Scientist: How does a helical binder grip a surface where exposed aromatic rings lie among acidic side chains? The target is a Spt4/RpoE2 zinc finger domain-containing protein from Gammaproteobacteria.

Target: MSWSLRTESKPRARKAYECDACEWLINVGTDDLSDDELTLYEQAKNESFSIQPGQTYVKVEGIWDGEFTVFRARLEMHALCIKHNIYDC

Starting minibinder: MREKLERLMFKFMLRIATKGKSEKELEFLTMILEAVIDDPDSDVDSILKEGDFDPETVEKLRRYFSKFRKMAKRILKQ

This is the structural model for those sequences.
């Protein structure tokens, strides 16, 4: 199993997309978030944990074991996941 | 819901693969995630022993298993 054709960009959304960073943060929970970070979480929740049209977002594309896959995340939720090591075990 | 979990696994691997992990670590991560998709009660410790990883790496992979198993159970509840 290996990666191929991996790219990362920050495009502007043309439609709504599910936020994959939100999926991870929901799974971990909000106990370690500050009040300011909880405000960002609640804003994302109010938008159905989705990237809205017109928003700039993190997009990662690649092929894993022959499968084309896309990861999309709201900028601020992606930043929270990085800060709190949500993606890292 | 199995197909949805597989898509989440691939999205997760896309995010993680860029963090300096070796091909062996990525292969074992994939094996663990596939085992969870097949059976959330899978014995991940048996898989980890086959990898002959150092203790720090084993602990990281075990935490990864725990996170993904929780996600899989939440999605399957839908």

Colleague: It must cover the rings without stranding charges. Every structure, gain and loss here is a computed estimate, with nothing measured.

Scientist: Briefly, what does F10Y/K11L/T30M do to binding?

Colleague: It is predicted to impair it, leaving the docking uncertain. The binder's Phe10 and Thr30 normally touch target Trp64, while its Lys11 pairs with target Asp20. Leucine cannot make that salt bridge, though any of these swaps could be responsible.

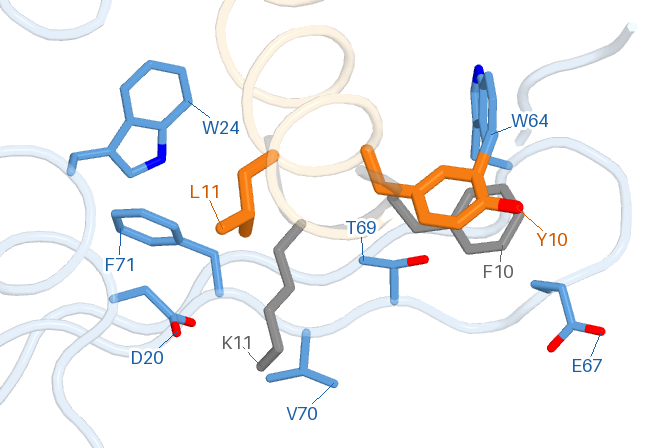
K11L and F10Y near target Asp20 and Trp64, with old side chains gray, new ones orange and target residues blue. Only one of the repeated predictions is pictured each time, with dashes for its possible hydrogen bonds; the text goes by what most predictions agree on, which may be fewer bonds.

Scientist: How does F10Y/F12L/K67E change binding?

Colleague: It erodes predicted binding, and no reliable placement emerges. Originally, binder Phe12 and Lys67 rest against target Trp24, and Lys67 hydrogen-bonds to the backbone of target Ile86 and Asp88. A glutamate side chain cannot donate those bonds.

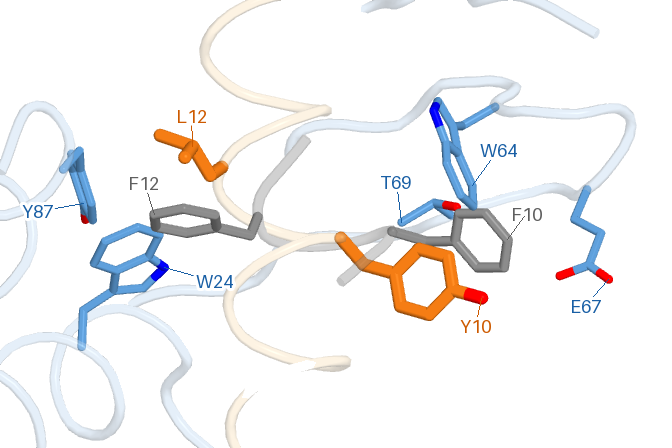
F10Y and F12L near target Trp24 and Trp64.

Scientist: Does F10L/K11L/L14V strengthen or weaken the complex?

Colleague: It weakens the modelled complex, whose geometry becomes doubtful. Binder Leu14 lies against target Trp3, Val60 and Val70, which shorter valine may struggle to reach. The binder also gives up Phe10's ring and Lys11's charge.

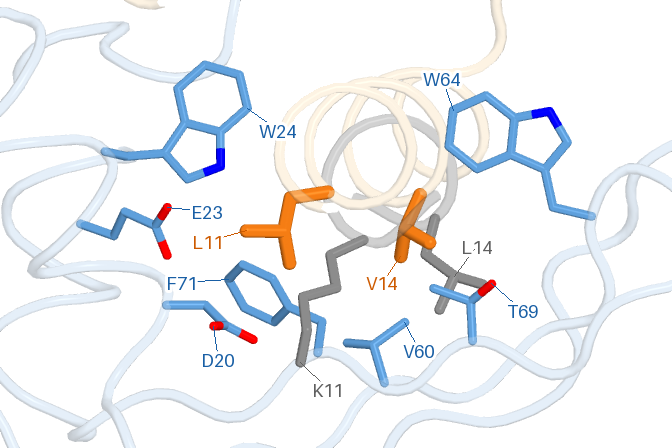
L14V and K11L near target Asp20, Val60 and Thr69.

Scientist: What affinity change is expected for R15L/L48I?

Colleague: None to speak of is expected, so the starting design remains the incumbent. At binder position 15, leucine keeps arginine's contacts with target Phe71 and Tyr87, trading His78 for Trp24. The charge seems dispensable. Position 48 makes no lasting contact either way.

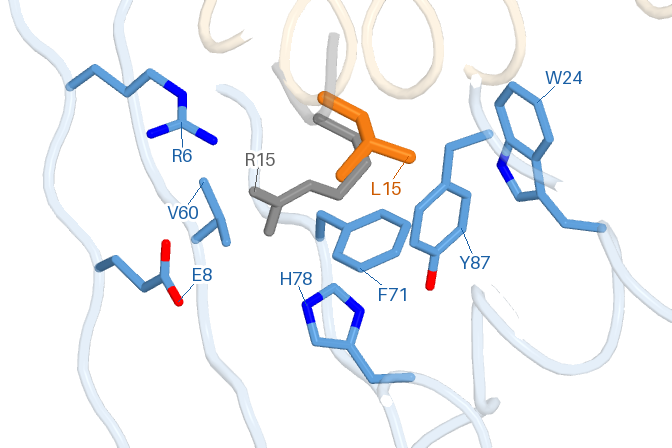
R15L near target Trp24, Phe71, His78 and Tyr87.

Scientist: What does I16V do to the interaction?

Colleague: It loosens the predicted interaction, and the binder's position becomes unclear. Its Ile16 leans on target Tyr87, so removing a methyl group may thin that packing in this background.

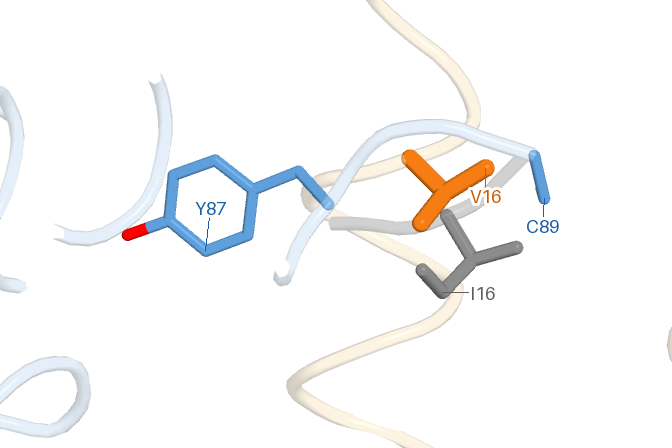
I16V near target Tyr87 and Cys89.

Scientist: And the effect of M9H?

Colleague: Computed binding is impaired, with no dependable docking. Binder Met9, in the first helix, has no persistent target contact, so the contacts don't explain this.

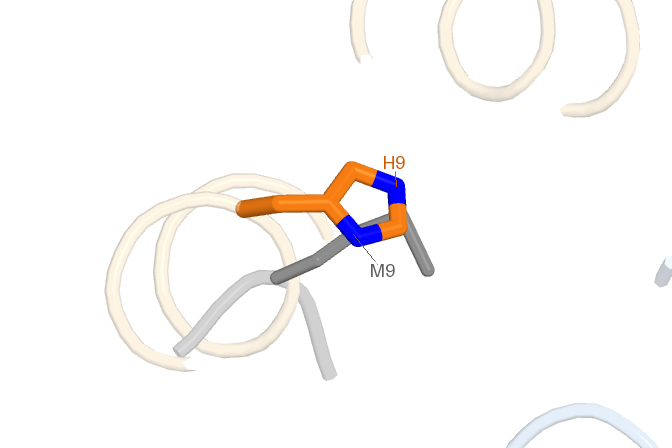
M9H, with no target residue close enough to draw.

Scientist: How does binding respond to L8M/E27I?

Colleague: Predicted binding erodes, and the arrangement is unresolved. Binder Leu8 only grazes target Glu23, and binder Glu27 grazes target Met1. Such faint contacts offer little explanation.

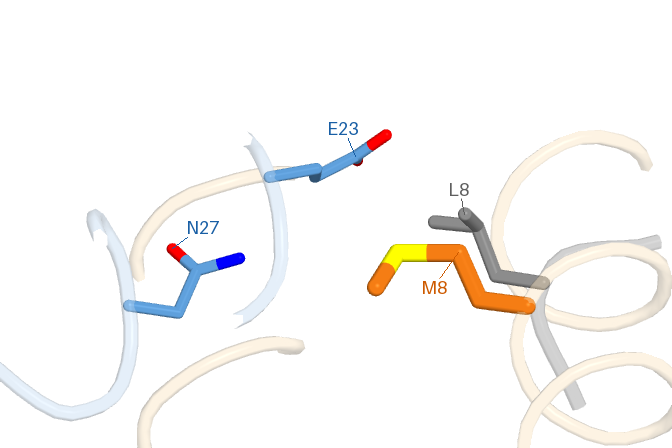
L8M near target Glu23 and Asn27.

Scientist: Is the complex stronger or weaker with L8R/R15L/G20S?

Colleague: Stronger in the prediction, and this variant becomes the incumbent. Binder Arg8 forms a salt bridge with target Glu23, although binder Arg74 loses its own. Leu15 stays against the target's Phe71 and Tyr87, while Ser20, in a binder loop, has no steady partner. The new charge pair plausibly helps, but it isn't tested alone.

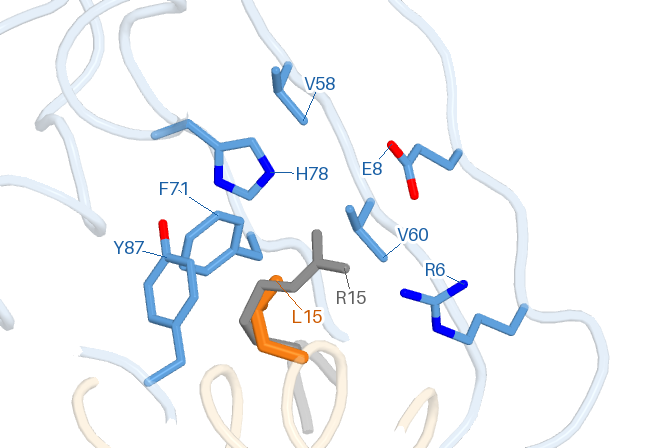
R15L near target Val60, Phe71 and Tyr87.

Scientist: What is expected of affinity with R8E/F12W/R74K?

Colleague: Little predicted change, so the incumbent stays. Binder Glu8 gives up the salt bridge and faces like charges on target Asp20 and Glu23. Meanwhile, binder Trp12 reaches target Tyr87 and bonds to its backbone, and binder Lys74 bonds to the backbone of target Asn27. Gains may offset the repulsion.

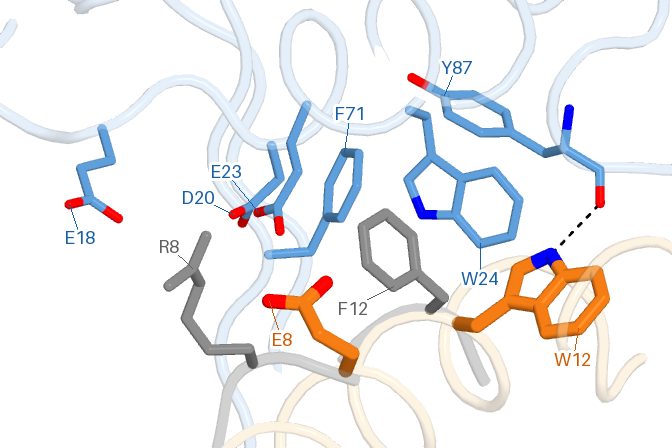
F12W and R8E near target Asp20, Glu23, Trp24 and Tyr87.

Scientist: What happens to the interaction with Y64M/M71F?

Colleague: Nothing notable; the modelled interaction holds, and neither swap is kept. Binder Met64 still touches target Asp88, without tyrosine's hydrogen bond or its contact with target Cys89. Binder Phe71 meets target Glu23, Trp24 and Asn27, just as methionine does.

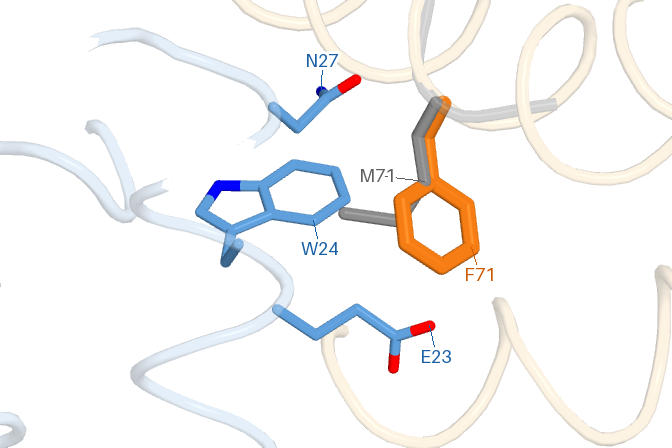
M71F near target Glu23, Trp24 and Asn27.

Scientist: In brief, M13F/R63K/I75K and binding?

Colleague: Predicted binding is impaired, and the placement is untrustworthy. In the incumbent, binder Met13 touches target Trp3 and Trp64, Arg63 bonds to the backbone of target Cys89, and Ile75 brushes target Glu23. The culprit can't be singled out.

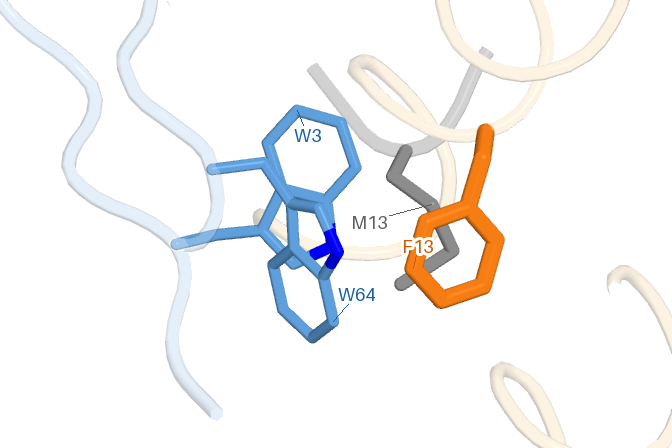
M13F near target Trp3 and Trp64.

Scientist: How does M13F/I16V/Y64M alter binding?

Colleague: It boosts computed binding and becomes the incumbent. Binder Phe13 leaves target Trp3 but keeps Trp64, a pairing of aromatic rings. Binder Val16 meets target Trp24, whereas isoleucine by now only skims Tyr87. Binder Met64 covers target Asp88 and Cys89. Since I16V alone hurts the starting design, its effect apparently depends on the surrounding residues.

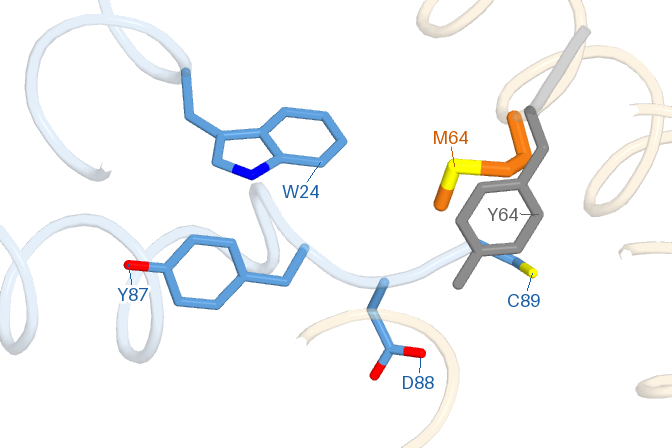
Y64M near target Asp88 and Cys89.

Scientist: Does F12A/L33A/M71F make the complex stronger or weaker?

Colleague: Much weaker in the prediction, with no credible docking. Binder Phe12 and Met71 both contact target Glu23 and Trp24 beforehand, and binder Leu33 lightly touches target Trp64. Alanine at position 33 might also cost the binder internal packing, but the effects can't be separated.

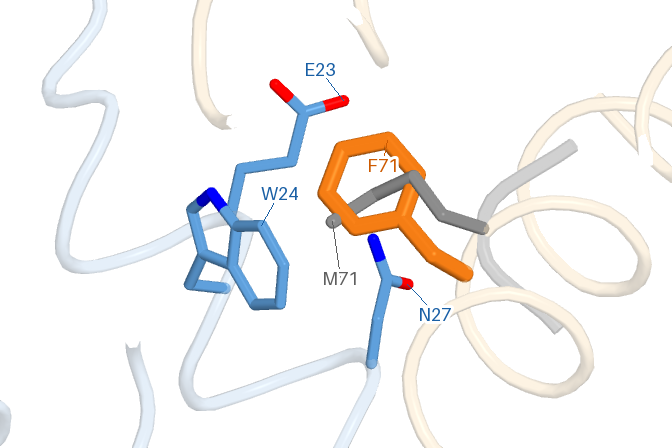
M71F beside target Glu23, Trp24 and Asn27.

Scientist: What should K67V/F68M do to affinity?

Colleague: An increase is predicted, making this the incumbent. Binder Val67 forgoes lysine's hydrogen bonds, keeps target Trp24 and Val28, and adds Cys89. A compact nonpolar group may suit that patch. Binder Met68 loses phenylalanine's faint contact with target Trp24, which binder Phe13 now reaches. The two swaps share the credit.

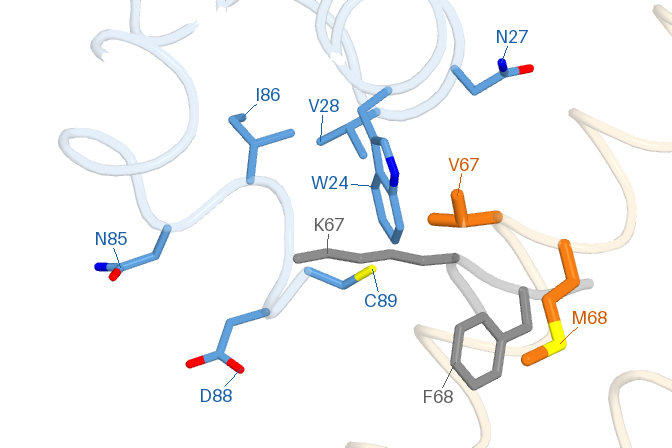
K67V and F68M near target Trp24, Val28 and Cys89.

Scientist: What does F12A alone do to the interaction?

Colleague: It tightens the predicted interaction and is carried forward. Binder Ala12 keeps the backbone hydrogen bond with target Trp24 while shedding the ring's contacts with Asp20 and Glu23. Binder Arg7 gains a salt bridge to target Glu18, and binder Arg8 regains one to Glu23. Removing bulk may let these charges approach. The earlier loss involving F12A therefore probably reflects its companion swaps or its background.

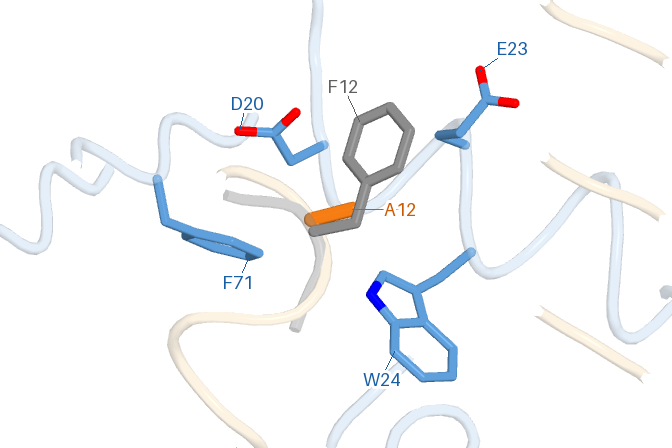
F12A near target Asp20, Glu23 and Trp24.

Scientist: And binding with M9H/M71F?

Colleague: It is predicted to be greatly impaired. Binder His9, like methionine, finds no steady partner, while Phe71 adds a contact with target Trp24. The binder shifts, and its Arg7 and Arg8 lose their bridges to target Glu18. M9H also hurts alone, whereas M71F appears in a neutral variant, so histidine is suspect without being proven responsible.

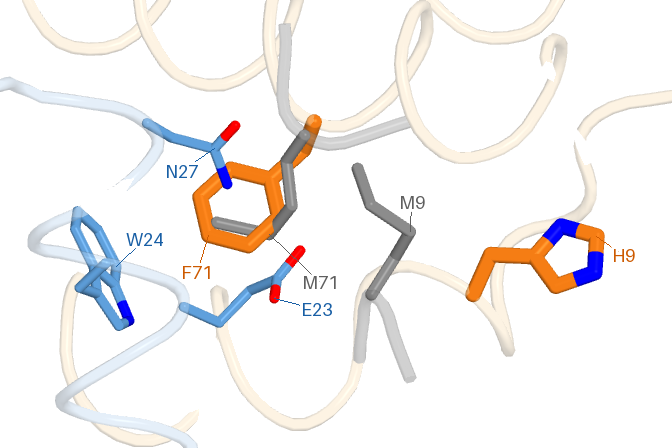
M71F and M9H, with target Glu23, Trp24 and Asn27.

Scientist: Which design comes out best overall?

Colleague: The one carrying L8R/F12A/M13F/R15L/I16V/G20S/Y64M/K67V/F68M. It is predicted to bind far better than the start, with a confidently modelled interface.

Final design: MREKLERRMFKAFLLVATKSKSEKELEFLTMILEAVIDDPDSDVDSILKEGDFDPETVEKLRRMFSVMRKMAKRILKQ

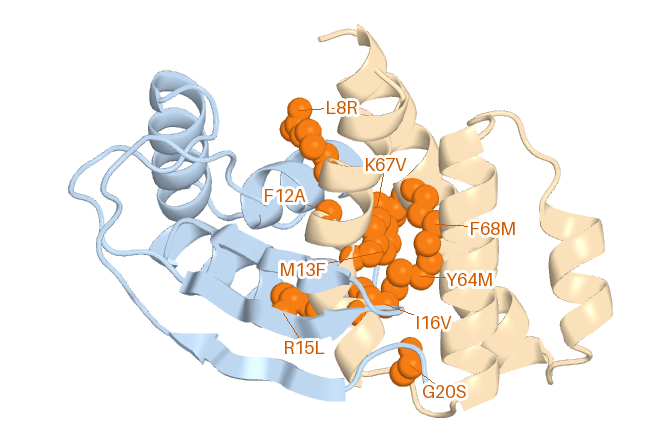
The final complex, with the target pale blue, the binder pale orange and changed side chains as orange spheres.

Scientist: So what does this target want from a binder?

Colleague: The predictions favor a nonpolar face bordered by positive charge. On the binder's first helix, aromatic Phe10 and Phe13 meet target Trp64, Leu14 and Leu15 cover target Val60 and Phe71, and Val16 meets target Trp24. Basic Arg7, Arg8 and Lys11 pair with target Glu18, Glu23 and Asp20, helped by a small residue at binder position 12.

On the fourth helix, they favor nonpolar Met64, Val67 and Met71 along target Cys89, Val28 and Asn27, with binder Arg74 pairing with target Glu23.

They disfavor histidine at binder position 9 and, once the other swaps are in place, phenylalanine at 12. Less certainly, because these changes come only in groups, they argue against removing Lys11's charge, shortening Leu14 or Leu33, replacing Phe10, or putting an acid at binder position 67.